# Designing a minibinder for a UrcA family protein

The target is a UrcA family protein from a Chloroflexota bacterium.

Target sequence: MKRTTLTTLMTTLLALAAFASNSHRASADTGDYIDGMKPFAPVIERWAVDARDLTAAALAKPELACSDEMAEMALRGFSIADDLDGMVSGAPKLLVPRHLQVARELRVMASATELACLDAPGAASQTGDAYASFAGPMKQIRAYVSRAGRMIGR

Starting binder: MRLKLKAIKDEASGREIEPSDKPLLKLGVFHDPIISDGKPAVQVEVLILHDDLSIDGADFEEPDEESAKAFSDRVSEAFEKAVAEQ

Folding the sequences together gives this model.
């Protein structure tokens, strides 16, 4: 075992990580991605399910298509997609295509909810198709976060 | 003493995980059922943790669980040899 400097290096590395929180990172930090994505993934999935269900409900209840609830769904969806875009620079290389697909399909769903007042059947169809394309990659991201988190003790 | 990493290669399939100069710390190998060309298959995800807490990873596809296990065992053996040599 190397003497003395290991504890100092770990303390210095933790301090550098905290110090660098304001700067763009040159390479992925898997721990930061896991810490951010772990609480965020359920939020993403809940919104996607709710958007799919709301556009489907609007087929039976046309008043939902132009409702405040539908408009709020769209705003939340775009906000979630923006947060995902902010995370992509820290995403592990293996996950980048999956991360981008999740963000892309969320924007499609948010756009569909925004336009539901004009075309409720189109919104339901578009959201359903986007959800189907979103679900697999999202499941793979969650699996990675769980597996990699266990490997690094997070 | 600091050791350099060597490529982890599966000679049976000719596939390999990209070599790294970072010390190896831990291996994770995970199986997921998938559908490939309309048929059941197994995705094998290989994750390698380095001493700086970075993770390299790759996904592989095997036709069934028996084949996936055989591949995973070869990866584990290659990893153990790489660790012993570092």
């Amino acid at each position: 075992m190397k003497r003395t400097t290991l504890t100092t290096l770990m303390t210095t590395l933790l301090a550098l990580a905290a110090f660098a929180s304001n700067s763009h990172r040159a390479s992925a930090d898997t721990g930061d991605y896991i810490d951010g994505m772990k609480p965020f993934a359920p939020v993403i999935e809940r919104w996607a399910v709710d958007a799919r269900d709301l556009t489907a409900a609007a087929l039976a209840k046309p008043e939902l298509a132009c409702s405040d609830e539908m408009a709020e769904m769209a705003l939340r969806g775009f906000s979630i997609a923006d947060d995902l875009d902010g995370m992509v620079s820290g995403a592990p290389k293996l996950l980048v295509p999956r991360h981008l697909q999740v963000a892309r399909e969320l924007r499609v769903m948010a756009s569909a909810t925004e336009l539901a007042c004009l075309d409720a059947p189109g919104a339901a169809s578009q959201t359903g198709d986007a959800y189907a394309s979103f679900a697999g990659p999202m499941k793979q991201i969650r699996a990675y976060v769980s597996r990699a988190g266990r490997m690094i003790g997070r | 003493m600091r050791l350099k990493l060597k490529a982890i290669k599966d000679e049976a399939s000719g596939r390999e995980i990209e070599p790294s100069d970072k010390p190896l710390l831990k291996l994770g190998v995970f199986h997921d059922p998938i559908i490939s060309d309309g048929k059941p298959a197994v995705q094998v995800e290989v994750l390698i943790l380095h001493d700086d807490l970075s993770i390299d990873g790759a996904d592989f596809e095997e036709p069934d669980e028996e084949s996936a296990k055989a591949f995973s065992d070869r990866v584990s053996e290659a990893f153990e040899k790489a660790v012993a040599e570092q």

Every structure and binding outcome here is computed, and none is measured.

## 1. Positions 31 and 59

Q: Do the binder substitutions H to E at position 31 and D to Y at position 59 weaken predicted binding?

A: Yes, greatly, and no reliable pose emerges. The binder's H31 only grazes target R147, while D59 lies against target L94 and forms a salt bridge with R98. Tyrosine cannot supply that charge, though either substitution could be responsible. The starting design remains the baseline.

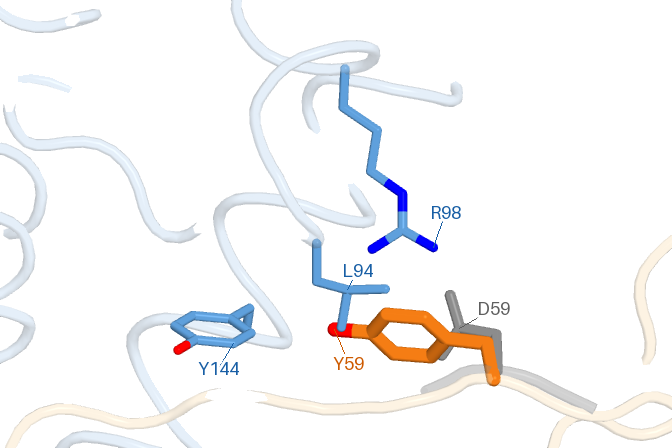
D to Y at position 59, overlaid on the earlier pose near target L94, R98 and Y144, with the old side chain gray, the new orange and target residues blue. These views use one predicted model apiece and draw its polar contacts as dashes; the discussion ignores those that don't recur across predictions.

## 2. Positions 53 and 57

Q: Do L to Y at position 53 and G to H at position 57 give the target a stronger predicted partner?

A: No, a weaker one. Both larger residues gain contact, Y53 with target I152 and H57 with target L95 and Y144. But the pose shifts: although binder L47 reaches target R147, binder E45 and D59 leave target L94, and E45 loses its salt bridge to R98. Those losses may outweigh the gains. The baseline stays.

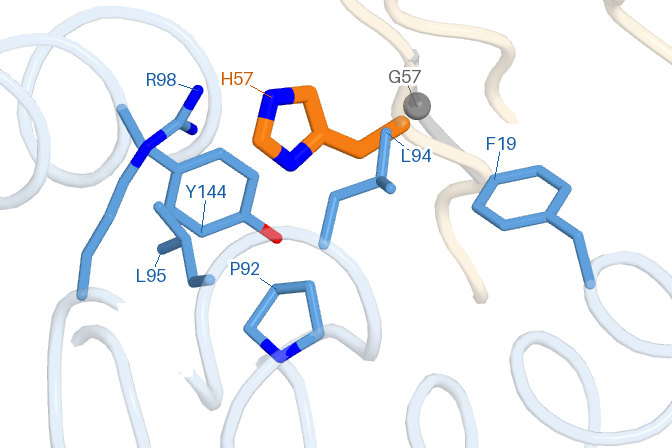
G to H at position 57 near target L94, L95 and Y144, with the old binder overlaid on the new pose.

## 3. Positions 49 and 53

Q: True or false: with L to N at position 49 and L to K at position 53, predicted binding stays about the same?

A: False; it is far worse, with no dependable pose. In the baseline, which stands, L49 rests on target M151 and L53 brushes target I152. Polar replacements probably suit these greasy neighbors poorly.

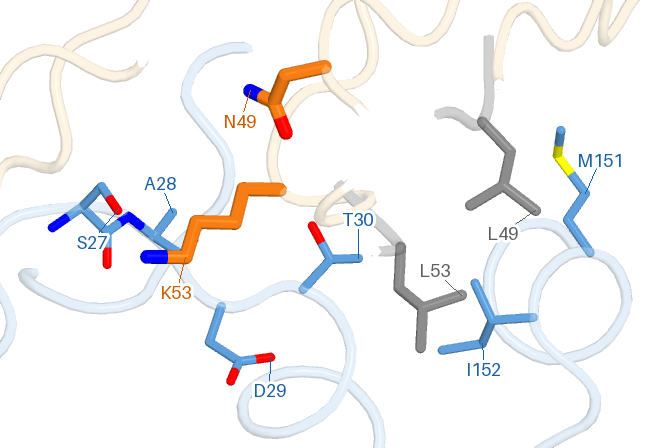
L to N at position 49 and L to K at position 53, overlaid on the earlier pose near target M151 and I152.

## 4. Positions 1 and 49

Q: Would M to E at position 1 and L to W at position 49 make predicted binding worse or better?

A: Much worse; the variant cannot be placed confidently and is dropped. The binder's M1 sits in a loop without steady target contact, so suspicion falls on tryptophan, perhaps too bulky for leucine's place against target M151.

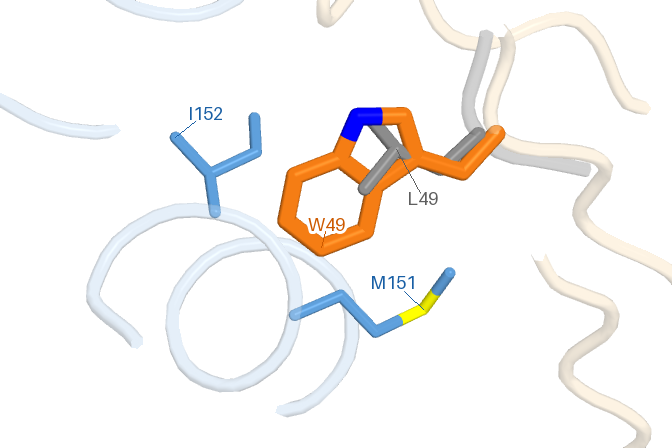
L to W at position 49, with target M151 and I152.

## 5. Positions 26 and 49

Q: Do K to Y at position 26 and L to I at position 49 improve predicted binding?

A: No, they are a large regression, leaving the pose uncertain and the baseline unchanged. Both original residues meet target M151, K26 only lightly. Isoleucine keeps leucine's hydrophobicity but branches nearer the backbone, so shape may matter, unless tyrosine is the cause.

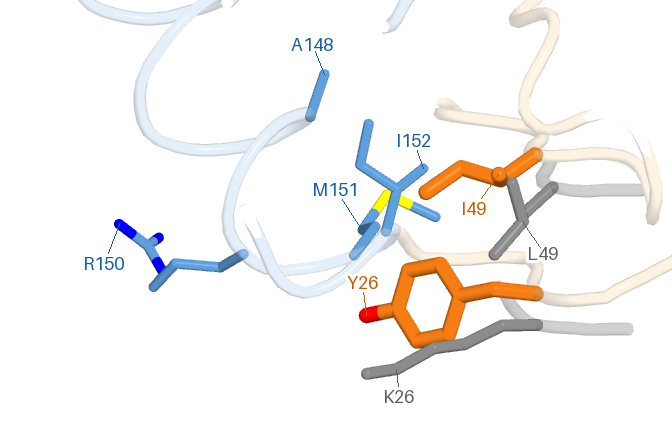
K to Y at position 26 and L to I at position 49, overlaid on the earlier pose near target R150, M151 and I152.

## 6. Positions 47 and 49

Q: Do L to F at position 47 and L to I at position 49 make the modelled binder less effective?

A: Yes, far less, and no convincing pose remains. The baseline keeps both leucines, which lie on one strand and share target M151, with L47 also meeting target Y144. Hydrophobic character alone seems insufficient here.

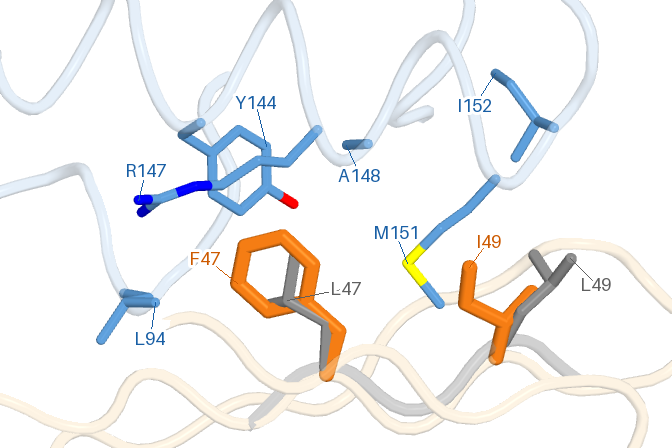
L to F at position 47 and L to I at position 49, overlaid on the earlier pose near target Y144 and M151.

## 7. Positions 31 and 59

Q: Could you check whether H to F at position 31 and D to F at position 59 make a stronger predicted partner?

A: They do, and this variant becomes the baseline. F31, like histidine, just grazes target R147. F59 gives up the salt bridge but lies against target L94, L95 and R98, while binder E45 loses L94 and R98. Broader nonpolar contact may compensate, though neither substitution is tested alone.

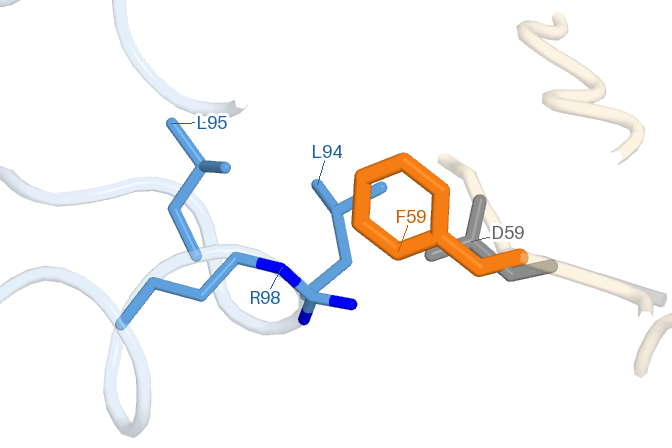
D to F at position 59, with target L94, L95 and R98.

## 8. Positions 30 and 31

Q: Claim: F to Y at position 30 and F to P at position 31 leave predicted binding about equal. True or false?

A: False; the variant is far worse, lacks a trustworthy pose and is discarded. The binder's F30 leans on target R147, which F31 hardly reaches. Tyrosine adds only a hydroxyl, whereas proline removes a backbone hydrogen-bond donor and may disrupt the strand.

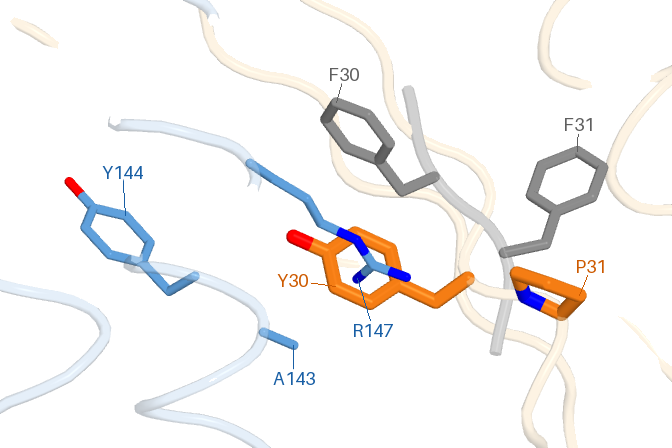
F to Y at position 30 and F to P at position 31, overlaid on the earlier pose near target Y144 and R147.

## 9. Positions 26 and 55

Q: Hypothetically, would K to V at position 26 and I to W at position 55 help or hurt modelled binding?

A: They hurt greatly, and the pose becomes unreliable. In the baseline, which holds, K26 now rests on target M151, and I55 fits against target A148 and I152. Valine may be too short, or tryptophan too large.

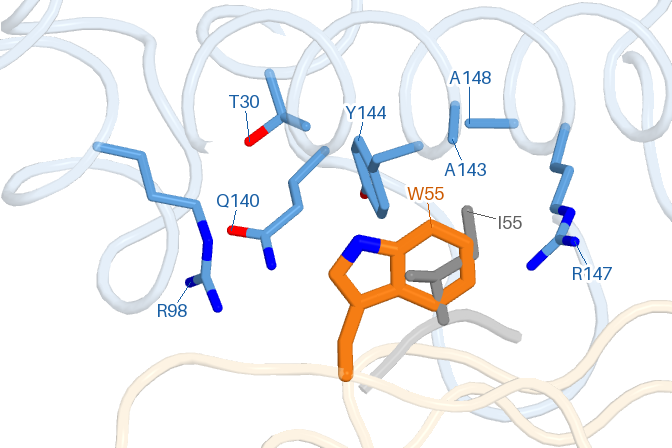
I to W at position 55, with target residues including Y144, R147 and A148.

## 10. Positions 26 and 45

Q: Is the variant with K to R at position 26 and E to H at position 45 a predicted improvement?

A: No, a large regression, so the baseline stays. R26 keeps only a faint touch on target M151. H45 replaces the salt bridge to target R147 with a hydrogen bond and meets target Y144. The pose shifts, with binder F59 trading target L95 for Q140. The new contacts may come at the expense of overall fit.

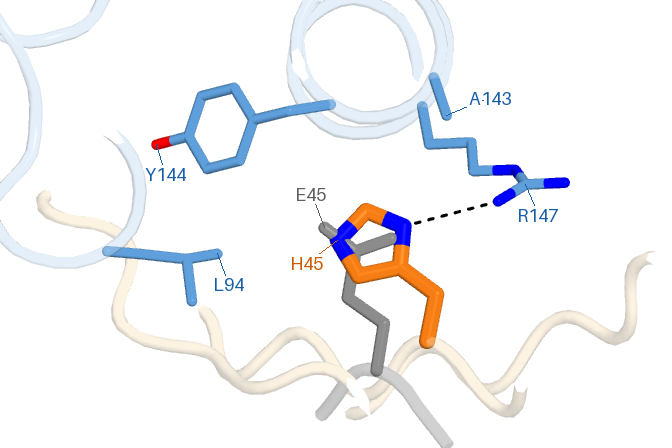
E to H at position 45, with target L94, Y144 and R147.

## 11. Positions 30 and 45

Q: Do F to L at position 30 and E to P at position 45 render predicted binding less effective?

A: Yes, much less; no credible pose is found and the variant is dropped. Both original residues engage target R147, F30 by packing and E45 by charge. The variant removes the ring and the charge, and proline may also distort its strand.

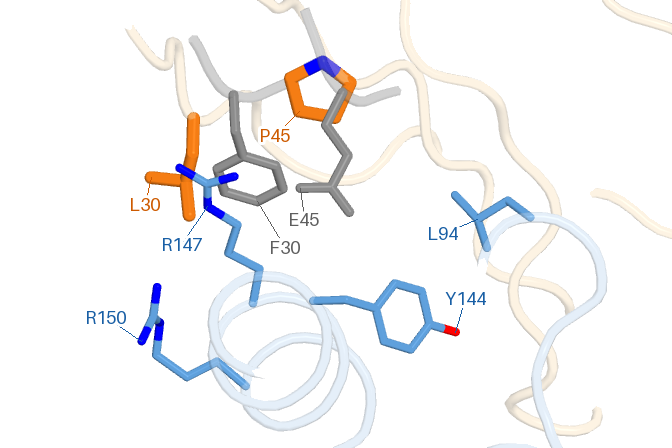
E to P at position 45 and F to L at position 30, overlaid on the earlier pose near target Y144 and R147.

## 12. Positions 45 and 59

Q: Do E to Q at position 45 and F to D at position 59 give the target a stronger partner in the model?

A: Yes, and this variant becomes the baseline. Q45 exchanges the salt bridge to target R147 for a hydrogen bond and gains target L94. D59 gives up target L95, keeps L94 and restores the R98 salt bridge. Binder F30 also reaches target M151. Neutral glutamine plausibly suits a spot between an arginine and a leucine, though the credit cannot be divided.

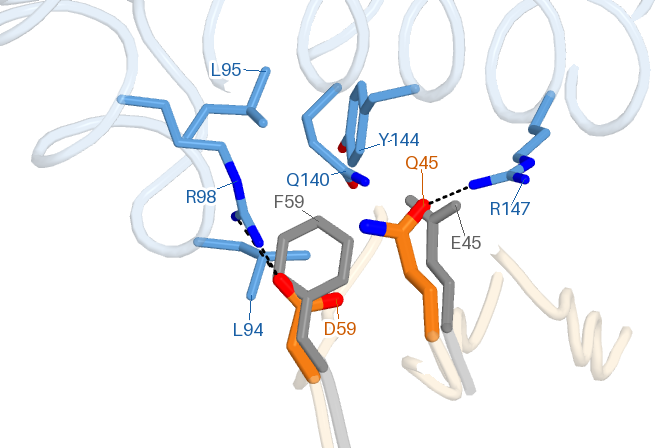
F to D at position 59 and E to Q at position 45, with target L94, R98 and R147.

## 13. Positions 43 and 49

Q: True or false: Q to H at position 43 and L to Y at position 49 bind about as well as the baseline in prediction?

A: False; far worse, without a reliable pose, so neither is kept. Histidine may not reproduce Q43's hydrogen bond to target Q140, and tyrosine may crowd target M151 where L49 sits.

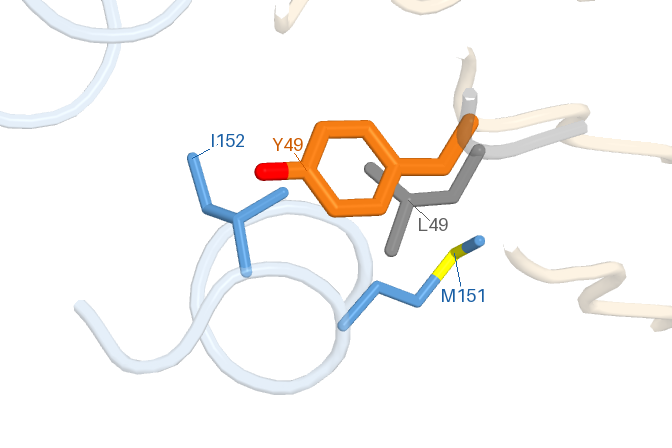
L to Y at position 49, with target M151 and I152.

## 14. Positions 30 and 53

Q: Would F to E at position 30 and L to G at position 53 make expected binding worse or better?

A: Far worse, with no settled pose; the baseline stands. Glutamate could in principle pair with target R147, but lacks the ring that F30 lays against R147 and M151. Glycine removes L53's light touch on target I152 and may loosen the strand.

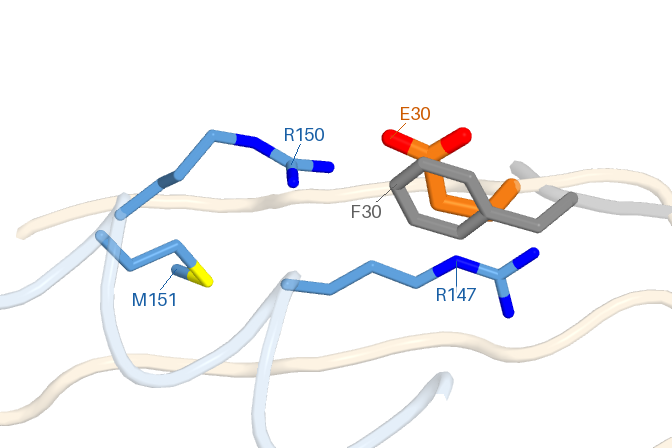
F to E at position 30, with target R147, R150 and M151.

## 15. Positions 25 and 58

Q: Do L to K at position 25 and A to Q at position 58 represent an improvement in predicted binding?

A: Yes, and both enter the baseline. Neither residue at position 25 steadily contacts the target, and Q58 only skims target L94, as alanine does. Binder F30 even loses target M151, and binder D59 loses L94. These contacts do not explain the gain.

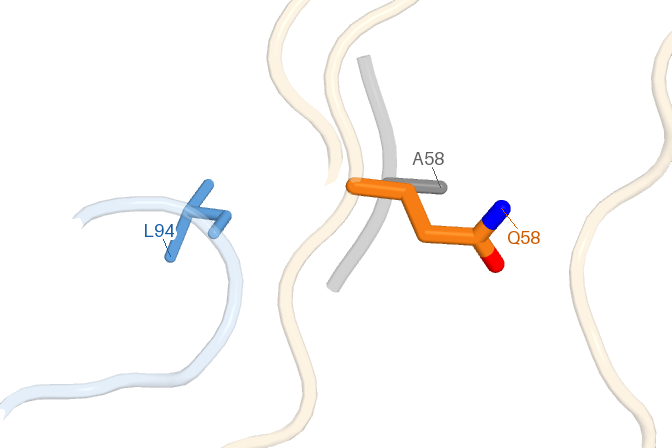
A to Q at position 58 beside target L94, with the old binder overlaid on the new pose.

## 16. Positions 45 and 56

Q: Do Q to L at position 45 and D to E at position 56 lower the binder's predicted effectiveness?

A: Yes, so the baseline stays. L45 meets target Y144 but loses L94 and the hydrogen bond to R147, and binder Q43 loses a hydrogen bond to target R98. Position 56 makes no steady contact either way. Binder F30, L47 and D59 gain target M151, R147 and L94 respectively, which apparently cannot offset the lost polar bonds.

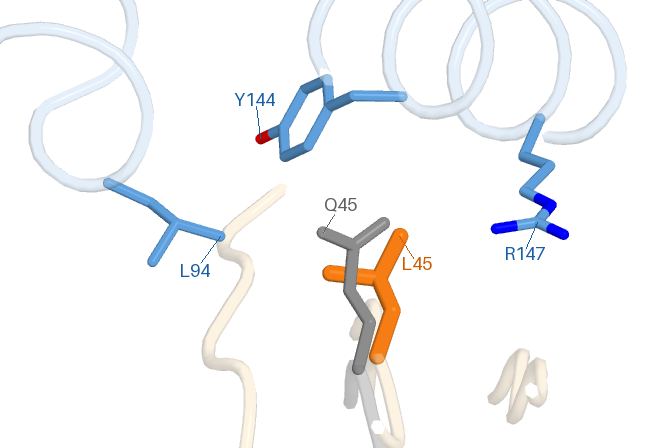
Q to L at position 45, with target L94, Y144 and R147.

## What this target wants

The best design is variant 15, which carries K25, F31, Q45 and Q58. It has a confidently modelled interface and is predicted to bind far better than the start.

Final binder: MRLKLKAIKDEASGREIEPSDKPLKKLGVFFDPIISDGKPAVQVQVLILHDDLSIDGQDFEEPDEESAKAFSDRVSEAFEKAVAEQ

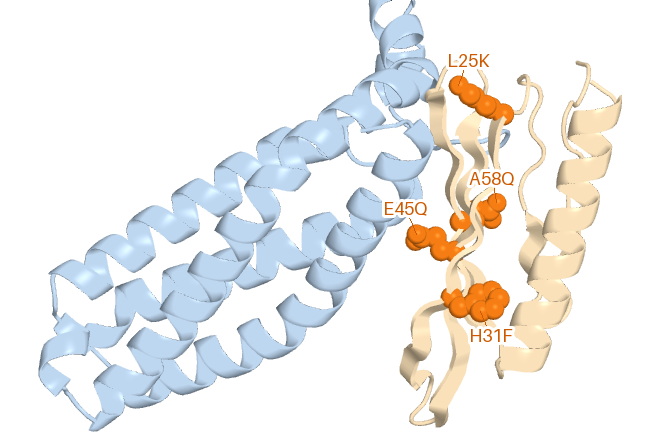
The final complex, with the target pale blue, the binder pale orange and side chains that differ from the start as orange spheres.

The predictions favor binder strands laid against the target's helices, with medium-sized aliphatic side chains on the hydrophobic patch. Binder L47, L49 and I55 together cover target Y144, A148, M151 and I152, and binder K26 adds contact with M151. Every variant replacing L49 fares far worse, although each carries a second substitution.

Around the target's arginines, the predictions favor a mix of ring, acid and amide. Target R147 takes the ring of binder F30, a salt bridge from D32 and a hydrogen bond from Q45, which also rests on target L94. Target R98 pairs with binder D59, though phenylalanine is also tolerated there, and binder Q43 hydrogen-bonds to both R98 and Q140.

With the caution that all substitutions come in pairs, the predictions argue against aromatic bulk at positions 47, 49 and 55, against replacing F30, against proline in the contacting strands, and against added packing that costs polar bonds to the arginines.